# A nanobody against the DUF2283 domain-containing protein from Thermoprotei, swap by swap

Target, the DUF2283 domain-containing protein: MSDQENKKFNIYDLNNLWIEYDKQNDSLYIYFAPENVEAEESFLIGDDVIVAVKDDSLISITIMNFSKRIGVELC

Starting nanobody, numbered straight along the chain: QVQLVEYGGGSVQAGGYLRLSCVASGSTRNIVSMGWYRQAPGKERELVASITINDSTEYADSVKGRFTISRDNAKNTVYLQMNSLKPEDTAVYYCAALVLRRGLTYYWGQGTQVTVSS

Here is the predicted structure of the unmutated complex.
């Protein structure tokens, strides 16, 4: 196990918090940065959660297979 | 932008083998998975095999035990080894990449024909 599995990230910019559900891809996007900030590194957690970071700060979280994960069908 | 180019398609007899490759270029650092889909005439495009950046793989039931997906990290290249080919495997095979930038986007190659004769 690497110590990086327990790494803590600062939130890049909480004043840029934005949440979007993408019905086409059944994915929830949680953004902590404006559009012009690009991630330097992404981590795939299991097969369905992506954590994107820049300068040790959290840029976004993406939750794929979202409706299946929470056990409902979203309209 | 991500561009995908497939190689290795062709015609073989049933029971034969082919190896497909797909080379990704452009903004490839945001690719989170790559894979192969296929489409036979009059049918919907279907997943054949995929591989994530964690090397986790997924296969359609119809190809398990016959097809193997792998990748070469140094070249952004994904491979599909297709063994024990059947006429039912005849289709256009498309490479796909799932990319995350501001949302998820699939990028597609132009496709390569695989034909398996009995």

Every structure and outcome below comes from computation; nobody has yet tested any of these effects at the bench.

## CDR1 and CDR2 over L44 and I50

The first design is V32L/I53F. In the starting nanobody, V32 in CDR1 packs against the target's I50, and I53 in CDR2 packs against the target's L44, both strand residues. In silico, V32L/I53F should lower affinity for the target, so the starting nanobody remains the parent sequence. Neither new side chain can be placed reliably. Both are larger than the ones they replace, so crowding may be the problem, but the pair can't say which swap is at fault.

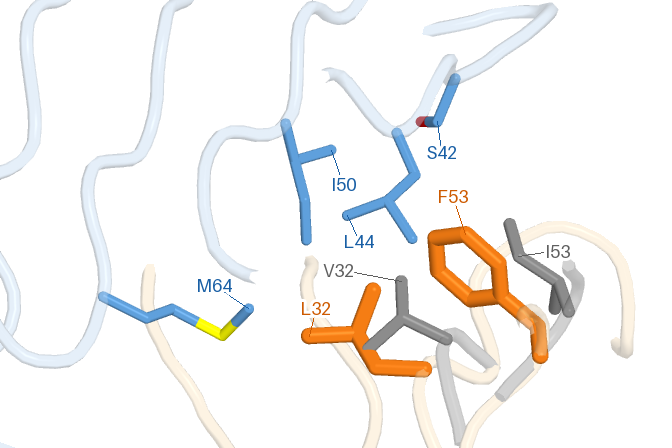
Close-up of V32L/I53F, with the old side chains in gray, the new ones in orange and the target's S42, L44, I50 and M64 in blue. These views use one predicted model apiece and draw its polar contacts as dashes; the text counts only contacts that most of the models share.

Next is I53L alone, at the same CDR2 position over L44. If the binder is given I53L, it will likely bind the target no differently, and the parent sequence stays. L53 still packs on L44, while the hydrogen bond from the binder's S56 to the target's D47 drops out of the model. Leucine and isoleucine are equally greasy and the same size, which probably explains the even result.

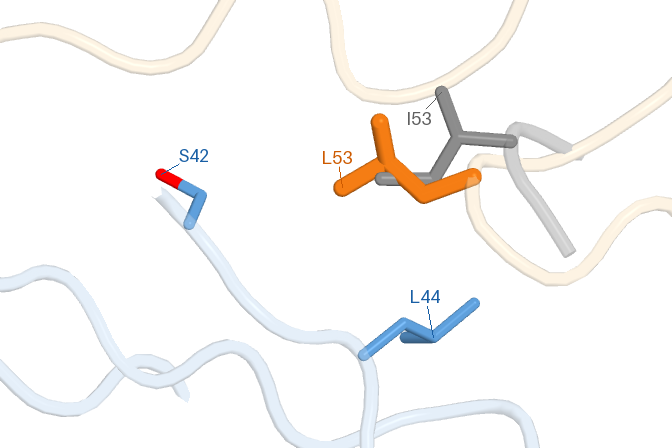
Close-up of I53L, with the target's S42 and L44.

## CDR3 along Y31, E35 and E38

T105V sits late in CDR3, where T105 has no steady contact with the target. If T105V is engineered into this binder, the target should find it an unchanged partner, by the model's reckoning. The parent sequence stays. V105 makes no steady contact either, which fits the flat outcome. The salt bridge between the binder's R101 and the target's E38 is missing from this model, though with no apparent cost.

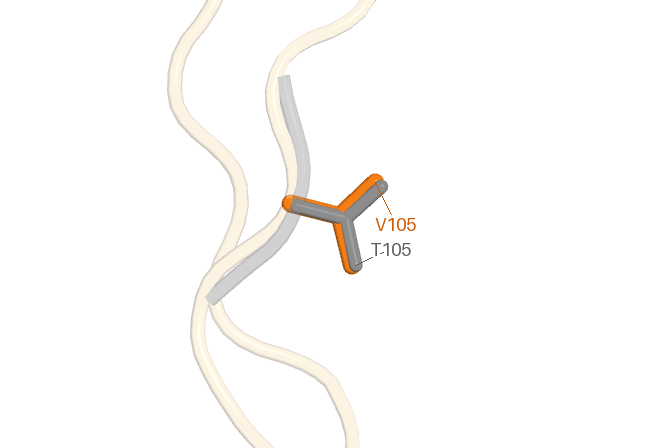
Close-up of T105V, where no target residue is close enough to be drawn.

R102F changes a CDR3 arginine that packs on the target's Y31 and E35 and hydrogen-bonds through its side chain to the backbone of A33. The R102F variant's engagement with the target likely remains steady, and the parent sequence is kept. F102 loses the hydrogen bond but packs along the target's E35, N36, V37 and E38. Broad aromatic contact may be making up for the lost polar one.

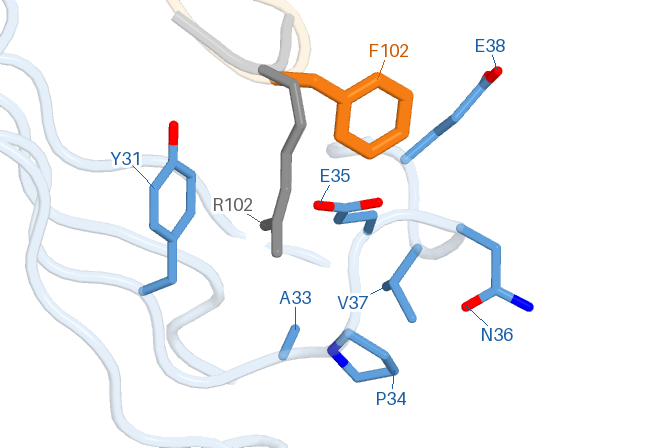
Close-up of R102F, with the target's Y31, A33, P34, E35, N36, V37 and E38.

L100R puts an arginine where a CDR3 leucine packs on the target's I50. Following L100R, predicted binding to the target is reduced, so the parent sequence stays. R100 has no dependable position in the model. A charged side chain is a poor replacement for a greasy one against isoleucine, and that is the likely reason.

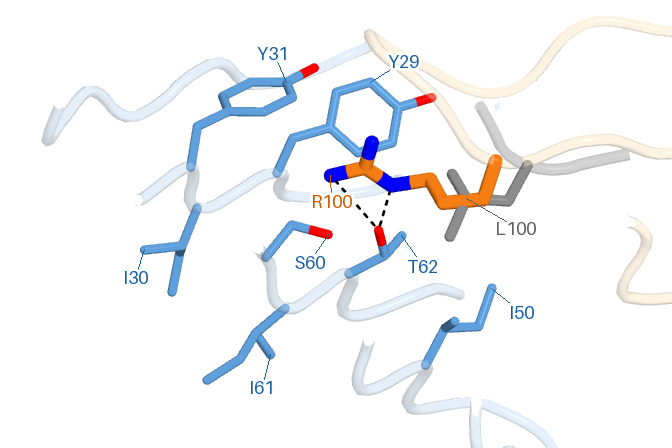
Close-up of L100R, with the target's Y29, I30, Y31, I50, S60, I61 and T62.

## From D47 across to M64

S56T/L104Y touches two loops at once. S56 in CDR2 hydrogen-bonds to D47, a target loop residue. L104 in CDR3 packs on the target's N25, Y29, T62 and M64, and its backbone hydrogen-bonds to N25 and Y29. In silico, S56T/L104Y should lower affinity for the target, and the parent sequence carries on. Neither replacement settles into a trustworthy position. Tyrosine is bulkier and more polar than leucine, which may suit this pocket badly, but the pair alone doesn't separate the two swaps.

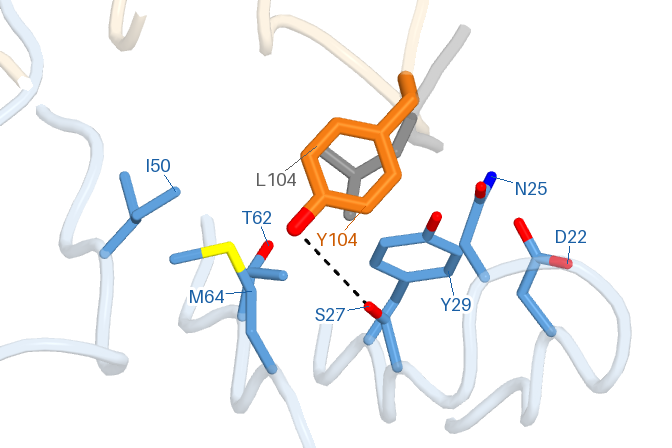
Close-up of L104Y, with the target's D22, N25, S27, Y29, I50, T62 and M64.

T52D/I53N goes back to CDR2, where T52 and I53 both pack on the target's L44. If the binder is given T52D/I53N, it will likely bind the target worse. The parent sequence is unchanged. The model places neither new side chain with confidence. Both are more polar than what they replace, a plausible mismatch with a leucine, and D52 also adds negative charge to a binder facing an acidic target surface. How the blame divides is unknown.

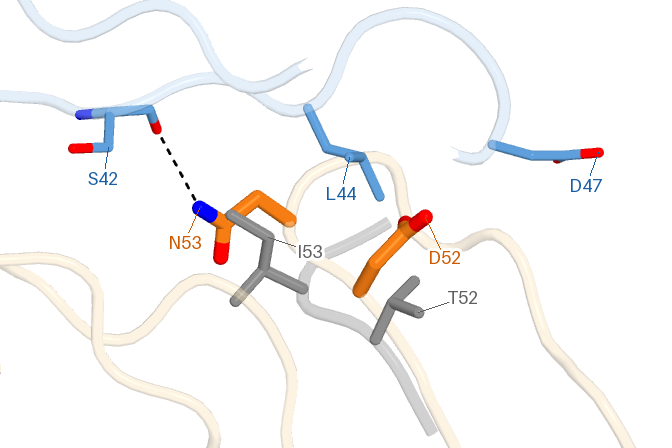
Close-up of T52D/I53N, with the target's S42, L44 and D47.

I53P/L98G pairs the same CDR2 isoleucine, packed on L44, with L98 in CDR3, which only grazes the target's M64. If I53P/L98G is engineered into this binder, the target should find it a looser partner, according to the prediction. The parent sequence stays. Neither P53 nor G98 has a reliable pose. Proline and glycine both alter how a backbone can bend, so loop shape may suffer, but the two effects can't be told apart here.

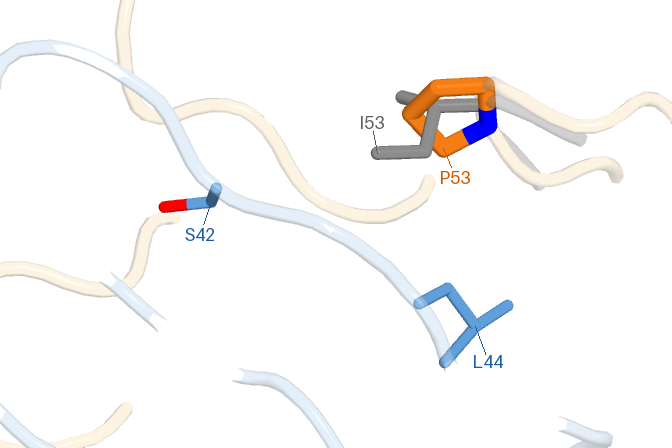
Close-up of I53P, with the target's S42 and L44.

L98A/R102S trims two CDR3 side chains: L98, with its light touch on M64, and R102, with its packing on Y31 and E35 and its side-chain hydrogen bond to the backbone of A33. The L98A/R102S variant's engagement with the target likely fades, and the parent sequence is retained. Neither shortened residue is confidently placed. Both swaps remove bulk, so lost packing is a reasonable guess, with the share of each left open.

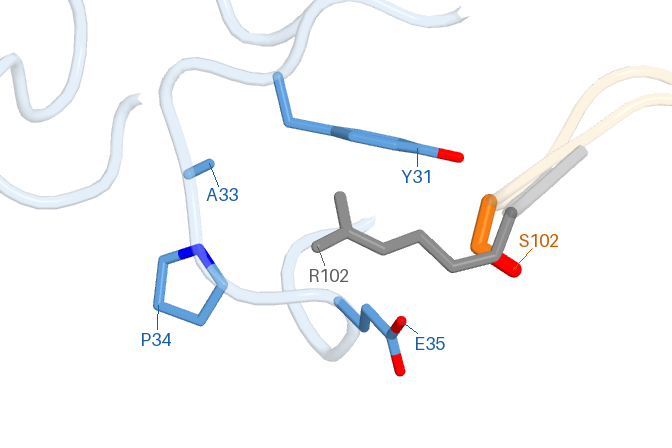
Close-up of R102S, with the target's Y31, A33, P34 and E35.

S56T now appears alone, at the CDR2 serine that hydrogen-bonds to D47. Following S56T, predicted binding to the target is unaltered, and the parent sequence stays. T56 keeps the hydrogen bond to D47 and packs on it too. Threonine retains the hydroxyl and adds only a methyl group, so an even result is unsurprising. It also makes S56T an unlikely sole cause of the S56T/L104Y loss, and shifts suspicion to L104Y or to the combination.

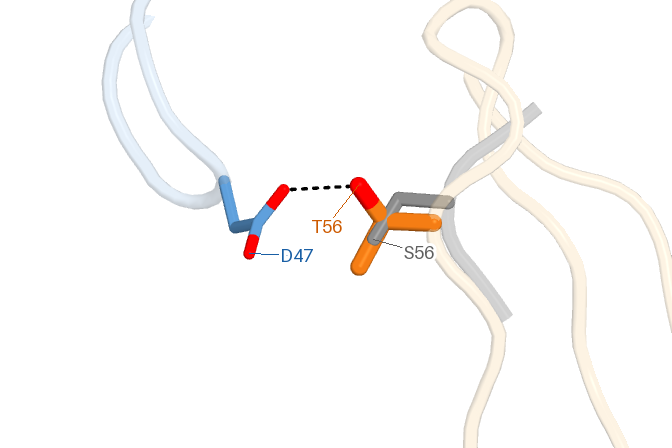
Close-up of S56T, with the target's D47.

L98Y tests the CDR3 leucine by M64 on its own. In silico, L98Y should lower affinity for the target, leaving the parent sequence in place. Y98 finds no confident position. The ring is larger and carries a polar hydroxyl, which may be awkward here. Still, L98 makes so little contact to begin with that the contacts don't really explain the drop.

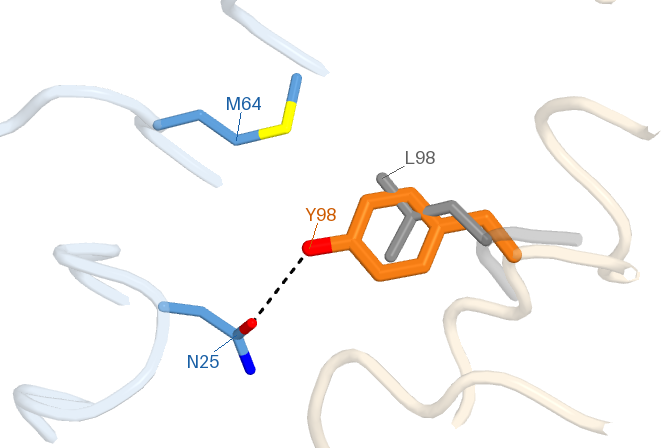
Close-up of L98Y, with the target's N25 and M64.

## CDR3 between W18, E20 and E35

R102W returns to the arginine that packs on Y31 and E35 and hydrogen-bonds to the backbone of A33. If the binder is given R102W, it will likely bind the target no differently, so the parent sequence holds. W102 gives up the hydrogen bond and packs on the target's W18, Y31, P34 and E35. As with R102F, a large aromatic surface may offset the missing polar contact.

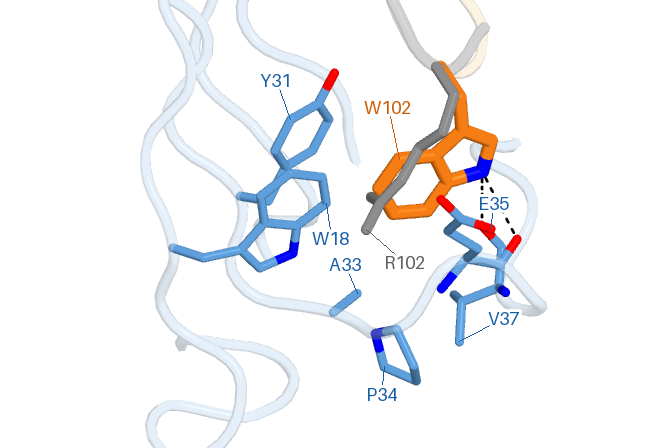
Close-up of R102W, with the target's W18, Y31, A33, P34, E35 and V37.

G103Y gives a side chain to a CDR3 glycine that just brushes the target's Y29 and Y31. If G103Y is engineered into this binder, the target should find it a tighter partner, on the model's estimate, and this design becomes the new parent sequence. Y103 packs on E20 and Y29 and hydrogen-bonds to E20. Elsewhere, R29 packs on E41 and shares a backbone-to-backbone hydrogen bond with S42, and N30's side chain hydrogen-bonds to the backbone of A39. L104 loses its backbone hydrogen bond to N25. The simplest reading is that tyrosine supplies contact area and a polar group that glycine lacks.

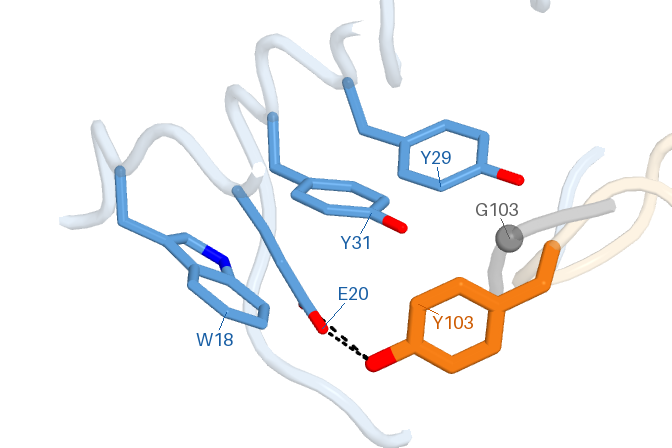
Close-up of G103Y, with the target's W18, E20, Y29 and Y31.

R102I/L104I is built on that new parent sequence. There, R102 packs on W18, Y31 and E35, with a backbone hydrogen bond to Y31, while L104 packs on M64, with a backbone hydrogen bond to Y29. The R102I/L104I variant's engagement with the target likely remains steady, so the G103Y design is still the parent sequence. I102 keeps the backbone bond and packs on Y31, E35 and E38; I104 keeps both of L104's contacts. Y103 also gains packing on W18, while N30 loses a hydrogen bond to the backbone of E41. Isoleucine at 104 is as greasy as leucine, which probably helps preserve the fit.

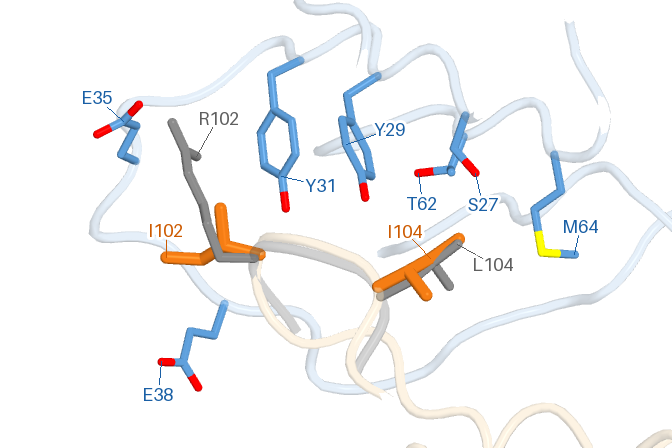
Close-up of R102I/L104I, with the target's S27, Y29, Y31, E35, E38, T62 and M64.

## CDR1 beside E40 and E41, with position 103

R29K/Y103I changes both CDR1 and CDR3. R29 packs on and forms a salt bridge with the target's E41, and shares a backbone-to-backbone hydrogen bond with S42. Y103 packs on E20 and Y29 and hydrogen-bonds to E20. Following R29K/Y103I, predicted binding to the target is enhanced, and this becomes the parent sequence. K29 keeps its packing and backbone bond, but the salt bridge is no longer listed; I103 keeps only Y29. L100's backbone now hydrogen-bonds to S42, R101 packs on E38, and N30's bond moves from the backbone of E41 to that of E40. Lysine preserves the positive charge near the glutamates, but the contacts don't show which swap brings the gain.

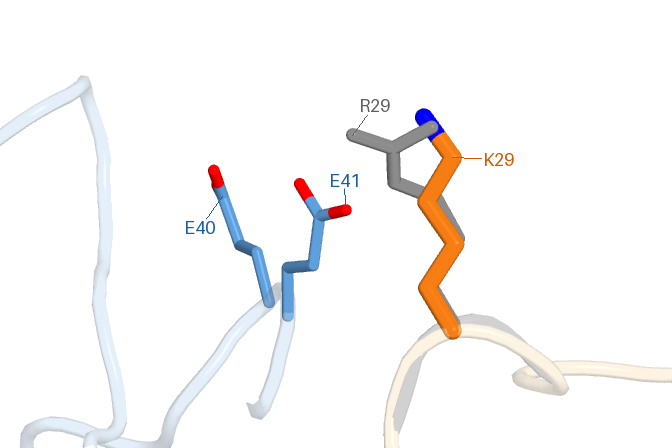
Close-up of R29K, with the target's E40 and E41.

R102H is tried on this parent sequence, where R102 forms a salt bridge with E20, packs on E35 and makes a backbone hydrogen bond to Y31. In silico, R102H should not alter affinity for the target, and the parent sequence stays. H102 keeps the packing and the backbone bond but not the salt bridge. N30's hydrogen bonds shift to the backbones of E41 and S42, and L100 and R101 lose their newer contacts with S42 and E38. The retained contacts may be enough to hold things level.

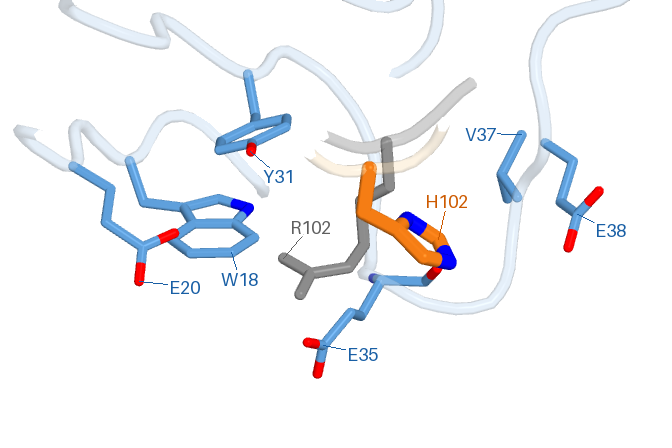
Close-up of R102H, with the target's W18, E20, Y31, E35, V37 and E38.

V32I revisits the CDR1 valine that packs on I50. If the binder is given V32I, it will likely bind the target better, and it becomes the parent sequence. I32 packs on both L44 and I50, and N30's side chain gains a hydrogen bond to S42. One extra carbon of greasy surface is a likely contributor.

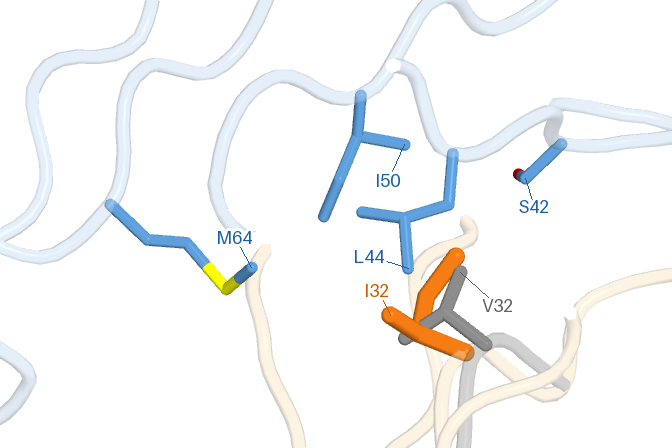
Close-up of V32I, with the target's S42, L44, I50 and M64.

## The whole interface

The V32I design is the best of the series. It carries R29K, V32I and G103I relative to the starting nanobody and is predicted to bind far better, though confidence in its modelled interface is only moderate.

Final sequence: QVQLVEYGGGSVQAGGYLRLSCVASGSTKNIISMGWYRQAPGKERELVASITINDSTEYADSVKGRFTISRDNAKNTVYLQMNSLKPEDTAVYYCAALVLRRILTYYWGQGTQVTVSS

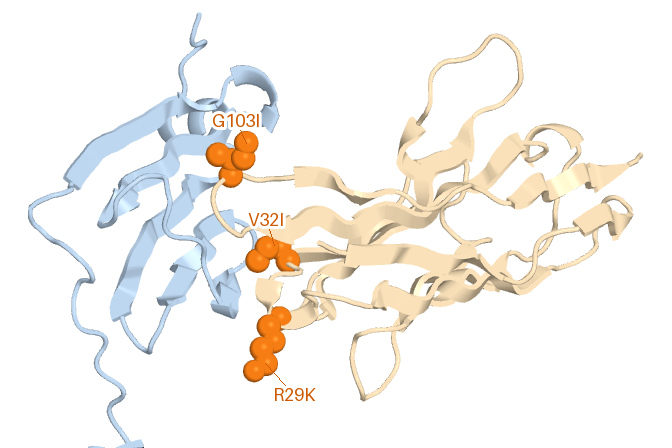
The whole final complex, with the target in pale blue, the binder in pale orange and the side chains that differ from the start as orange spheres.

## What this target wants from a binder

The predictions favor a greasy core with polar and positively charged contacts around it. The core lies over the target's L44 and I50. Binder position 32 does well with isoleucine, while leucine there was only tried alongside I53F, in a losing pair. Position 53 accepts isoleucine or leucine; phenylalanine, asparagine and proline all appear in weaker designs, but always with a second swap. Position 100 should stay greasy, since arginine alone is enough to hurt.

Near M64, leucine is the safe choice at 98: tyrosine fails by itself, and alanine and glycine fail in pairs. Position 104 takes leucine, and apparently isoleucine, while tyrosine looks doubtful.

Around the core, position 56 wants a small hydroxyl side chain for D47. Lysine at 29 keeps a positive charge by E41, though its own effect was never isolated. Position 102 is forgiving: arginine, phenylalanine, tryptophan and histidine come out level, as does isoleucine paired with L104I. Serine is the one to distrust, with the caveat that L98A came with it.

Position 103 should carry a real side chain to meet Y29. Tyrosine beats glycine outright, and isoleucine sits in the best design, but whether it beats tyrosine by itself remains open. Above all, the predictions advise against putting charge over I50 and, more tentatively, against acidic or strongly polar groups over L44.